# Reading a minibinder interface with an HDIG domain-containing metalloprotein

A methionine, greasy and flexible, sits among charged neighbours on a helix of our target, an HDIG domain-containing metalloprotein from Ferrimicrobium. Our starting point is a 63-residue helical minibinder modelled against this surface.

Target sequence: MGTVDAVRCLLCEPALLDTYGEELPLIDHLLQTAELLWEDGGDAELAVAGLLHDVGLARRSSELHHARDGAQLALSLGFSTRVAELIALHVTAKRYLVRTDERYWGVLSRESRATLVEQGGPLPITEVEAFESSGHFDDAIRLRLADDMAKDPLRGARRVEHLYPIVDRALASSTARQDDQRR

Starting binder: MSDEEFEREIEELKARLRERGGDAFARRFLRLIERARDDPEDLREIYNQASFWLSQVERRERR

The two are predicted to dock like this:
Amino acid sequence: MGTVDAVRCLLCEPALLDTYGEELPLIDHLLQTAELLWEDGGDAELAVAGLLHDVGLARRSSELHHARDGAQLALSLGFSTRVAELIALHVTAKRYLVRTDERYWGVLSRESRATLVEQGGPLPITEVEAFESSGHFDDAIRLRLADDMAKDPLRGARRVEHLYPIVDRALASSTARQDDQRR
Amino acid sequence: MSDEEFEREIEELKARLRERGGDAFARRFLRLIERARDDPEDLREIYNQASFWLSQVERRERR
């Protein structure tokens, strides 16, 4: 059973204060990502995927596995497979953009470039069409672009209280979606 | 690219972003450009990010 309190406990973990190689604490990055995605259309599940996309790093996941482990955590918190799949795809989206658009390398932070090799490098050409055909392709790209943009150390600490209604909405959407899929 | 040419590129970018003023990403890029107006290295980084974002939006619209 997922609750806002479980997310609150997760977001209070001291490990989220580490930067993990970026120029801002992980918690600030997660909050910036979620807020941008929420402002961009009011999609609670996409915003929560942004909020949780890198939490695997705080759980000692490697750079290779953090997206998968974050996706599994999202499922255990009660979010939908859509939220989990978007989290699982955020590194694939990076690898895709590196493969398909030569300008993207300059967009990546130094840390995002440094981790690309451990994460498997540019997406293989044989996997490009499958990713583009995914029902999550457009949202995974949008999450990735928000991820890249949400690295502003000057924005400061964010107030997480505005996100809890969004989390609650995403949990409610997850329940409705799961019921529909079972039918 | 000369300083004057880059300033023209920035103004053209801002105009393209304003055409999409309902988009939260575009509004965020416009704020970042204004904040970085006196920091050429930061401004070039933001220019690259915003130009790339516009290219992804335009690609999606063509599909």

All structures here are computed, and the effect of each sequence change is inferred from them rather than measured.

That methionine is target M149, and the binder's second helix meets it with F25, R28 and F29. On the third helix, binder F52 lies among target L97, D101, R103, Y104, V107 and L145. Binder R35 pairs with target D152, and binder R60 and R63 with target D138.

Every replacement is in the binder. Each variant is made from the parent sequence, the best design so far, and succeeds it only if predicted to bind better.

## 1. R28M, F52W and W53M

Together, R28M, F52W and W53M are predicted to destabilize the complex severely. No reliable placement emerges, so there are no new contacts to read. Tryptophan may be too bulky for the target pocket around Y104 and L145, but the other replacements could also be responsible.

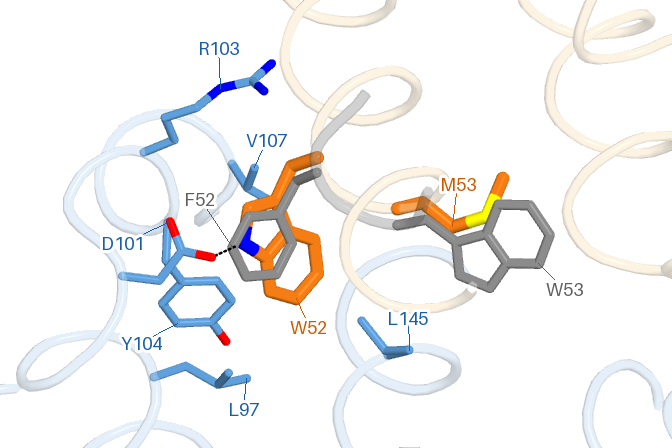
F52W and W53M near target L97, Y104 and L145, with old side chains in gray, new ones in orange and target residues in blue. Only one of the repeated predictions is pictured each time, with dashes for its possible hydrogen bonds; a bond that most other predictions lack is treated as absent in the text.

## 2. R35Y, N48F and R59M

Consider R35Y, N48F and R59M, which badly hurt predicted binding. F48 gains contact with target R103, G106 and V107. However, Y35 gives up the salt bridge to target D152, and M59 the hydrogen bond to target Y96. The added nonpolar contact apparently cannot repay these polar losses.

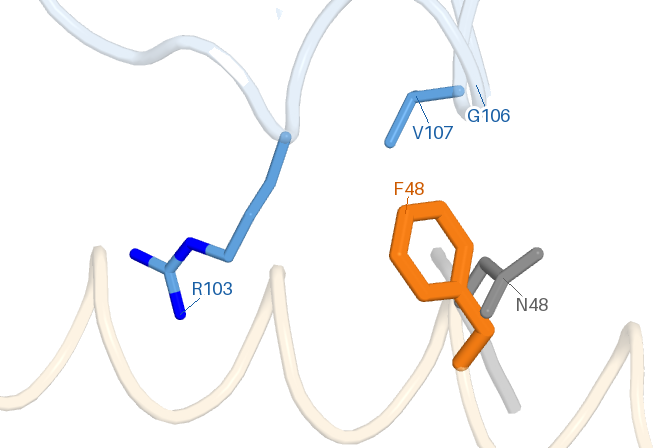
N48F beside target R103, G106 and V107.

## 3. R37K, N48I and F52V

With R37K, N48I and F52V, predicted binding goes up. I48 rests against target R103, whereas asparagine only grazed target V107. The smaller V52 keeps target R103, Y104 and V107 but loses L97, D101 and L145, and position 37 stays off the interface.

Binder Q49 and Q56 pick up target V107 and L97 respectively, perhaps compensating, although Q56 loses its hydrogen bond to target D101. This variant becomes the parent sequence.

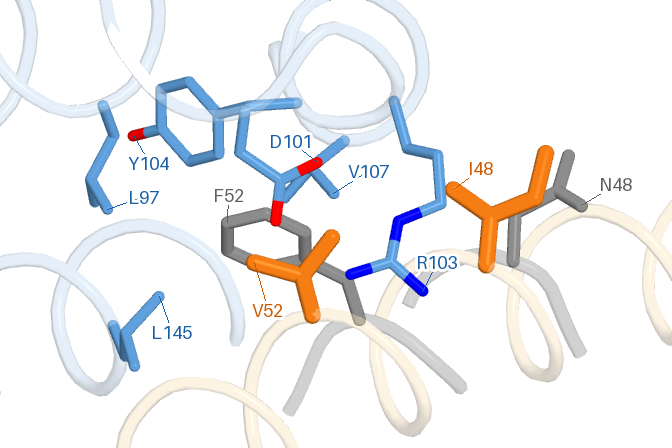
F52V and N48I with target R103, Y104, V107 and L145.

## 4. R28E, V52F and R62A

The combination of R28E, V52F and R62A is predicted to enhance affinity. R28 paired with target D152 but faced the like charge of target R155. E28 reverses this, bridging to R155 while sitting near D152, and it also touches target L36 and M149.

The restored F52 regains target L97, D101 and L145, while position 62 makes no lasting contact. Elsewhere, binder D23 pairs with target R142, and binder F25 reaches target L37 and R142. Both the charge reversal and the refilled pocket could contribute. This variant is the new parent sequence.

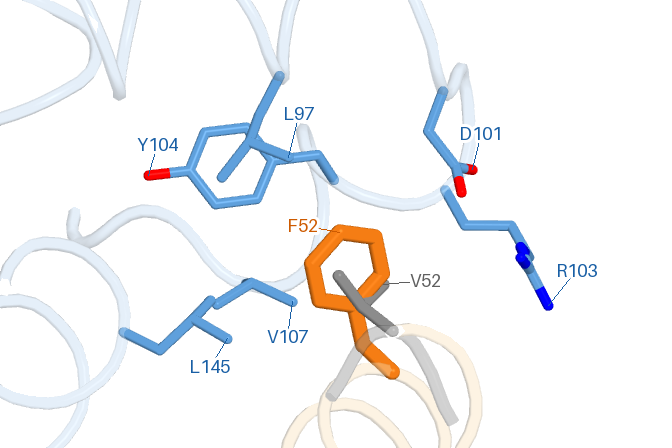
V52F among target L97, D101, Y104 and L145.

## 5. F25I, I48N and Q56E

The F25I, I48N and Q56E variant is predicted to bind far less avidly than the parent sequence. I25 keeps target A146 and M149 and touches L36, but loses L37, R142 and L145, which the ring reached. N48 merely brushes target V107, and E56 brings a negative charge close to target D101. Poorer packing and repulsion may add up.

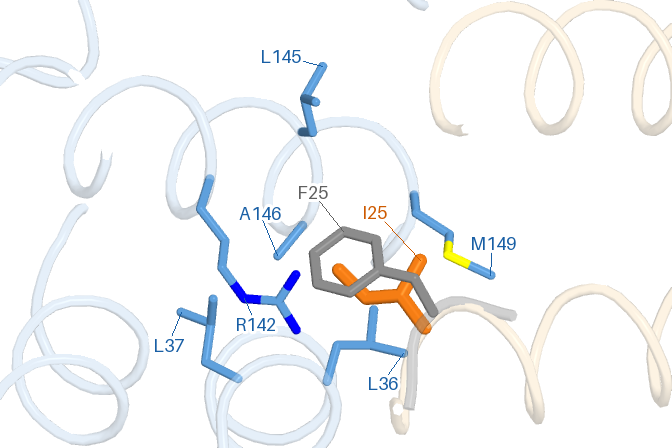
F25I with target L37, R142, L145 and M149.

## 6. A24L, F25K and E28S

Introduced together, A24L, F25K and E28S produce a large predicted loss, and the binder has no dependable position. Lysine would put a positive charge into a largely nonpolar patch beside target R142, and serine cannot form a salt bridge with target R155. Either is a plausible cause.

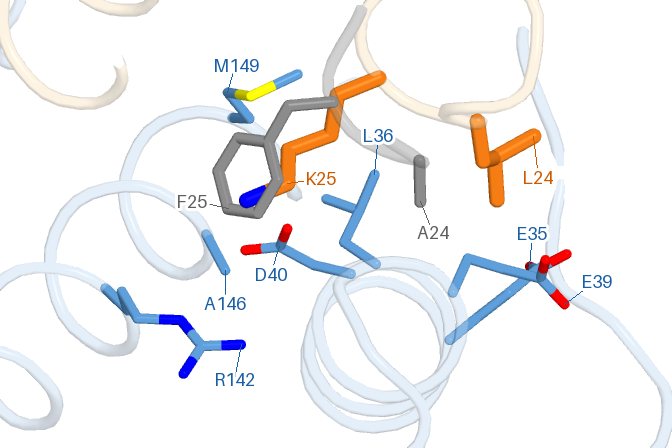
F25K and A24L near target L36, E39, R142 and M149.

## 7. E28V, F52M and Q56N

E28V, F52M and Q56N greatly destabilize the modelled complex, leaving its arrangement uncertain. Valine removes the charge that paired with target R155, methionine swaps a flat ring for a flexible chain, and asparagine shortens a side chain that touched target L145. Their effects cannot be separated.

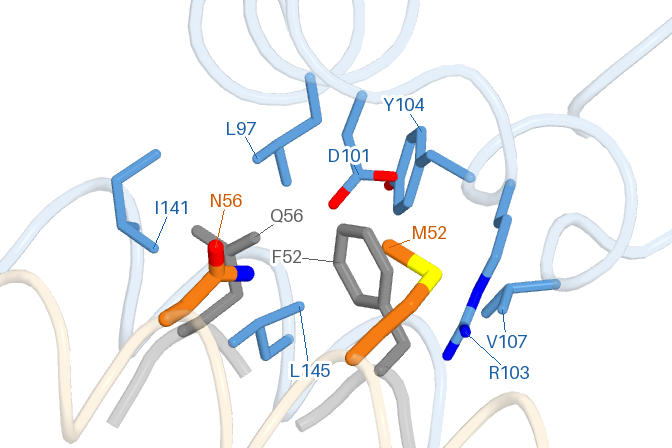
F52M and Q56N near target Y104, I141 and L145.

## 8. F29W, F52N and R60V

Now take F29W, F52N and R60V, which sharply hurt predicted binding and yield no trustworthy complex. A small polar asparagine seems ill suited to the nonpolar faces of target L97, V107 and L145. The residues that touched target M149 and D138 change too, so the cause remains open.

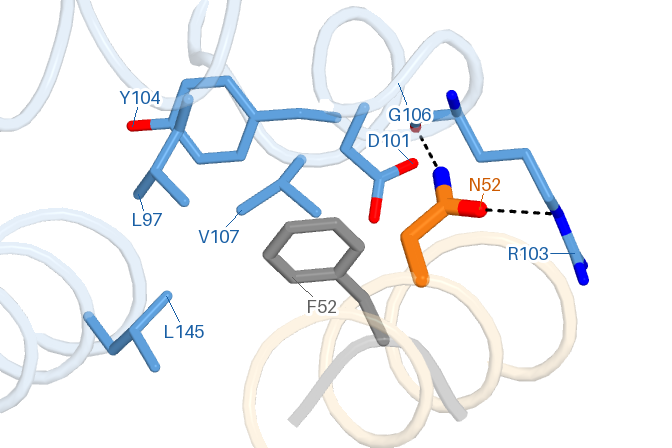
F52N amid target L97, Y104, V107 and L145.

## 9. R35L, S55A and R60H

With R35L, S55A and R60H, predicted binding goes down. L35 loses both the salt bridge to target D152 and the contact with L154. A55 lacks the hydroxyl that hydrogen-bonded to target R103, and H60 only skims target D138. The thinning of these polar contacts probably explains the decline.

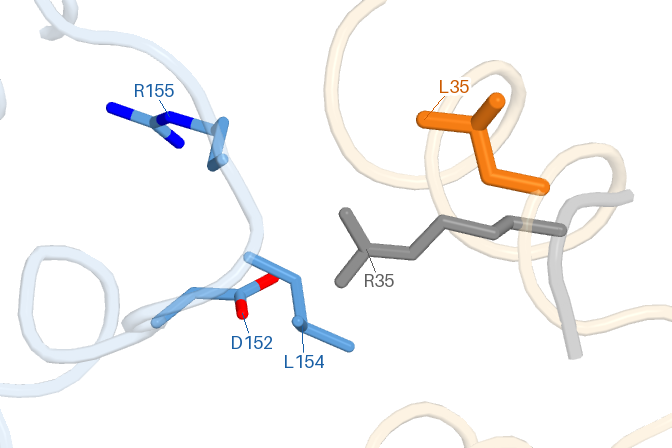
R35L near target D152, L154 and R155.

## 10. E28D, R31W and Q56Y

Against the parent sequence, E28D, R31W and Q56Y are predicted to reduce affinity. The shorter D28 still pairs with target R155 but loses M149. W31 leans on target R155 instead of bridging to D152, and Y56 trades target L145 for I141. Binder R35 also lets go of target D152, so losing that charge pairing may be the cost.

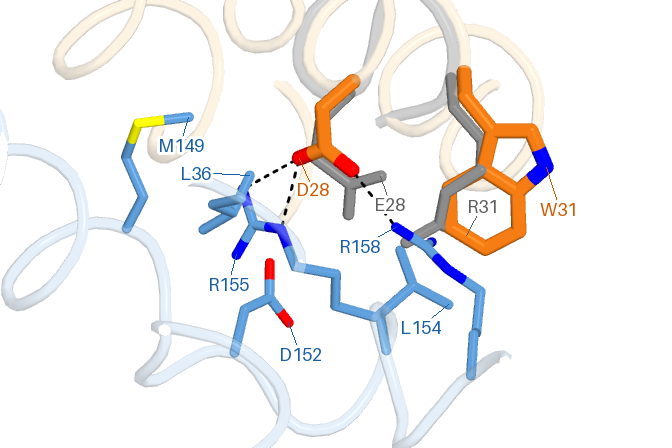
E28D and R31W with target M149, D152 and R155.

## 11. F29L, F52L and R60Y

The F29L, F52L and R60Y variant is expected to bind much less avidly. L29 still touches target M149, and Y60 still touches target D138. L52 holds only target D101 and Y104, and binder F25 slips off target L37 and R142. Pocket filling alone is an incomplete explanation, since the even smaller valine appeared in an improved variant.

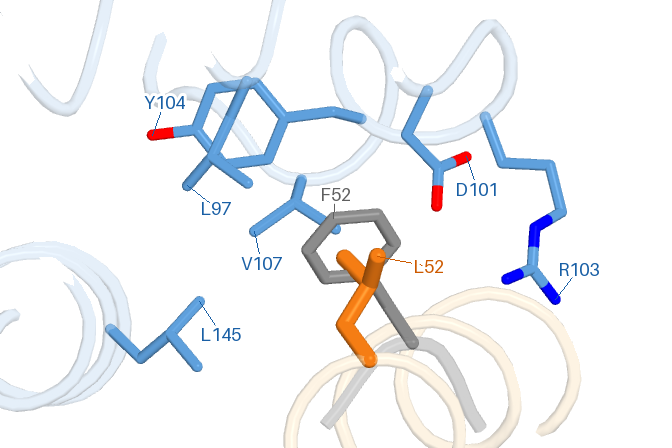
F52L among target L97, D101, Y104 and L145.

## 12. E28D, R31F and R35D

Placed in the parent sequence, E28D, R31F and R35D produce a steep loss in predicted binding. D28 touches target M149 but now misses the salt bridge to R155. F31 finds no stable partner, and D35 just grazes target L154. Both arginines that paired with target D152 are gone, which probably undoes the local charge match.

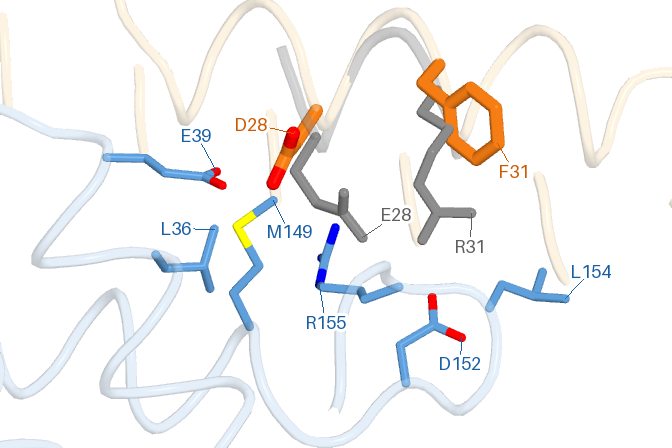
E28D and R31F near target M149, D152 and R155.

## 13. F25S, E28I and F52M

F25S, E28I and F52M are computed to destabilize the complex strongly, with no settled binding arrangement. Two broadly contacting rings disappear together with the partner of target R155. Serine seems too small and polar to cover target L145, A146 and M149, though no single replacement can be blamed.

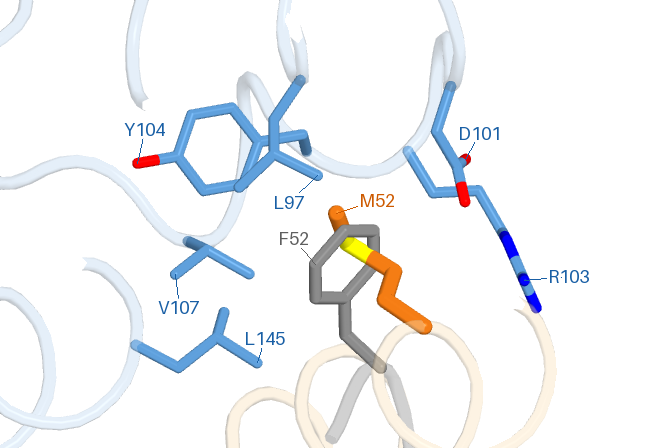
F52M with target L97, Y104, V107 and L145.

## 14. D23E, R35Q and Q56G

Look at D23E, R35Q and Q56G, which hurt predicted binding greatly. The binder shifts, and E23 sits near the like-charged target D40 instead of pairing with R142. Neutral Q35 loses target D152, and G56 loses target L145. Glycine may also loosen the helix.

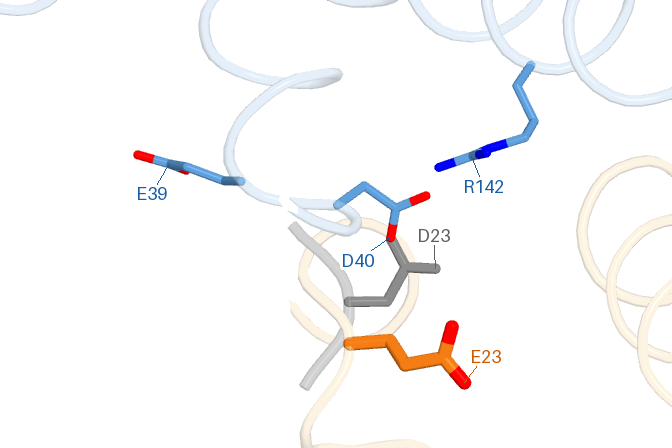
D23E near target E39, D40 and R142.

## 15. G22K, A24F and R63M

With G22K, A24F and R63M, modelled binding falls. K22 makes no lasting contact, while F24 meets target L36 and E39 more fully than alanine did. M63 forfeits the salt bridge to target D138, and binder D23 and F25 both lose target R142. The new ring may crowd its neighbours out of position.

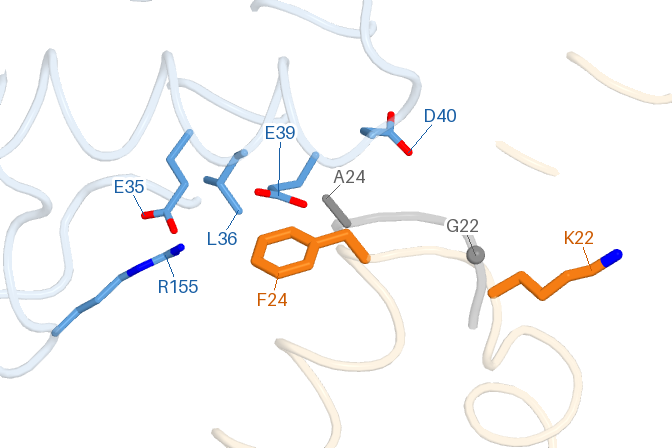
A24F and G22K near target L36, E39 and D40.

## 16. L32G, F52Y and R60V

L32G, F52Y and R60V are predicted to reduce affinity markedly. Y52 keeps most of the pocket and hydrogen-bonds to target D101, but loses L97. V60 leaves target D138, and G32 loses a light touch on target M149 and may weaken its helix. The new hydrogen bond apparently does not offset these changes.

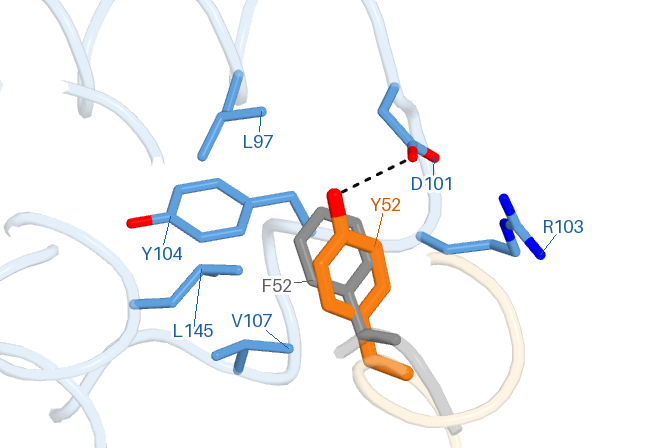
F52Y among target L97, D101, R103 and Y104.

## 17. D23N, F25Y and R63K

The D23N, F25Y and R63K variant is predicted to bind less avidly. N23 exchanges the salt bridge with target R142 for a hydrogen bond to D40. Y25 moves toward target L36 and D40, away from L37, R142 and L145. K63, though still positive, loses target D138. Even conservative replacements seem able to disturb this fit.

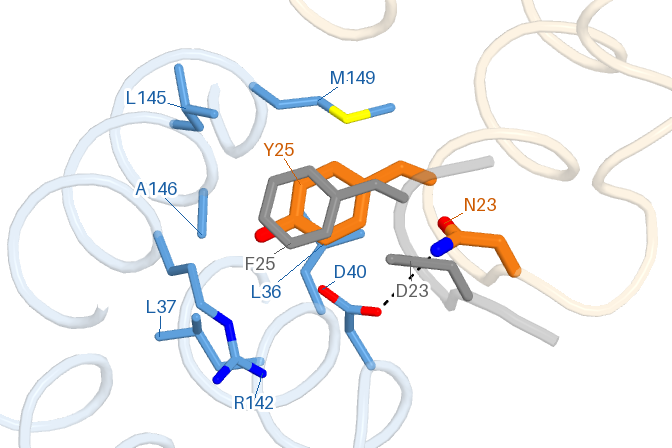
F25Y and D23N with target L36, D40, R142 and M149.

## 18. R35N, I48G and F52Y

Combined, R35N, I48G and F52Y produce a large predicted loss in binding. N35 scarcely reaches target D152, and G48 gives up the isoleucine's contact with target G106. Y52 again misses target L97, this time without a hydrogen bond. Weakened contacts on both helices probably contribute.

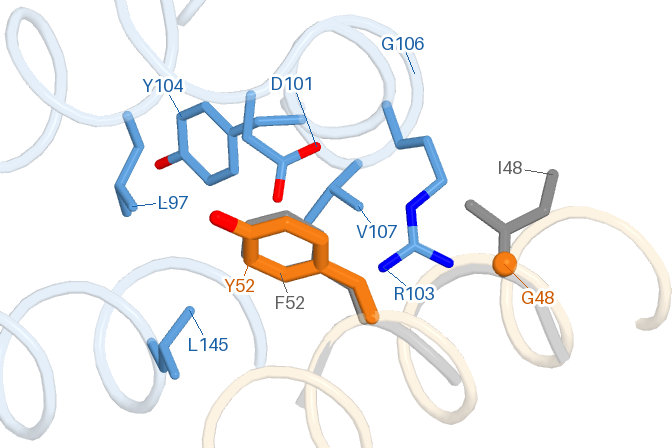
F52Y and I48G near target L97, Y104, G106 and V107.

## What the predictions favor

The best design is variant 4, which carries R28E, R37K, N48I and R62A and is predicted to bind far better than the starting binder, with a confidently modelled interface.

Final binder: MSDEEFEREIEELKARLRERGGDAFAREFLRLIERAKDDPEDLREIYIQASFWLSQVERREAR

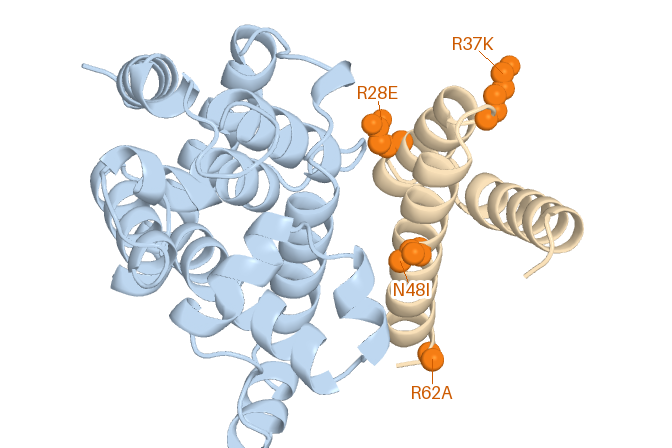
The whole final complex, with the target in pale blue, the binder in pale orange and side chains that differ from the start as orange spheres.

Because replacements always come in groups, each preference is an inference. The predictions favor two phenylalanine anchors. Binder F25 covers target L37, R142, L145, A146 and M149, helped at M149 by binder F29. Binder F52 fills the pocket around target L97, Y104, V107 and L145, where valine is the only alternative seen in an improved variant. Nearby, nonpolar binder I48 rests on target G106, binder S55 hydrogen-bonds to target R103, and binder Q56 touches target L145.

Around these anchors, the predictions favor matched charges with the right reach: binder D23 for target R142, E28 for target R155, R31 and R35 for target D152, and R60 and R63 beside target D138.

They disfavor small polar or charged residues at the anchors, an acid facing target D101, and glycine within the contacting helices. They also discourage trading salt bridges for nonpolar bulk, and every variant that replaces binder R35 is predicted to bind more weakly.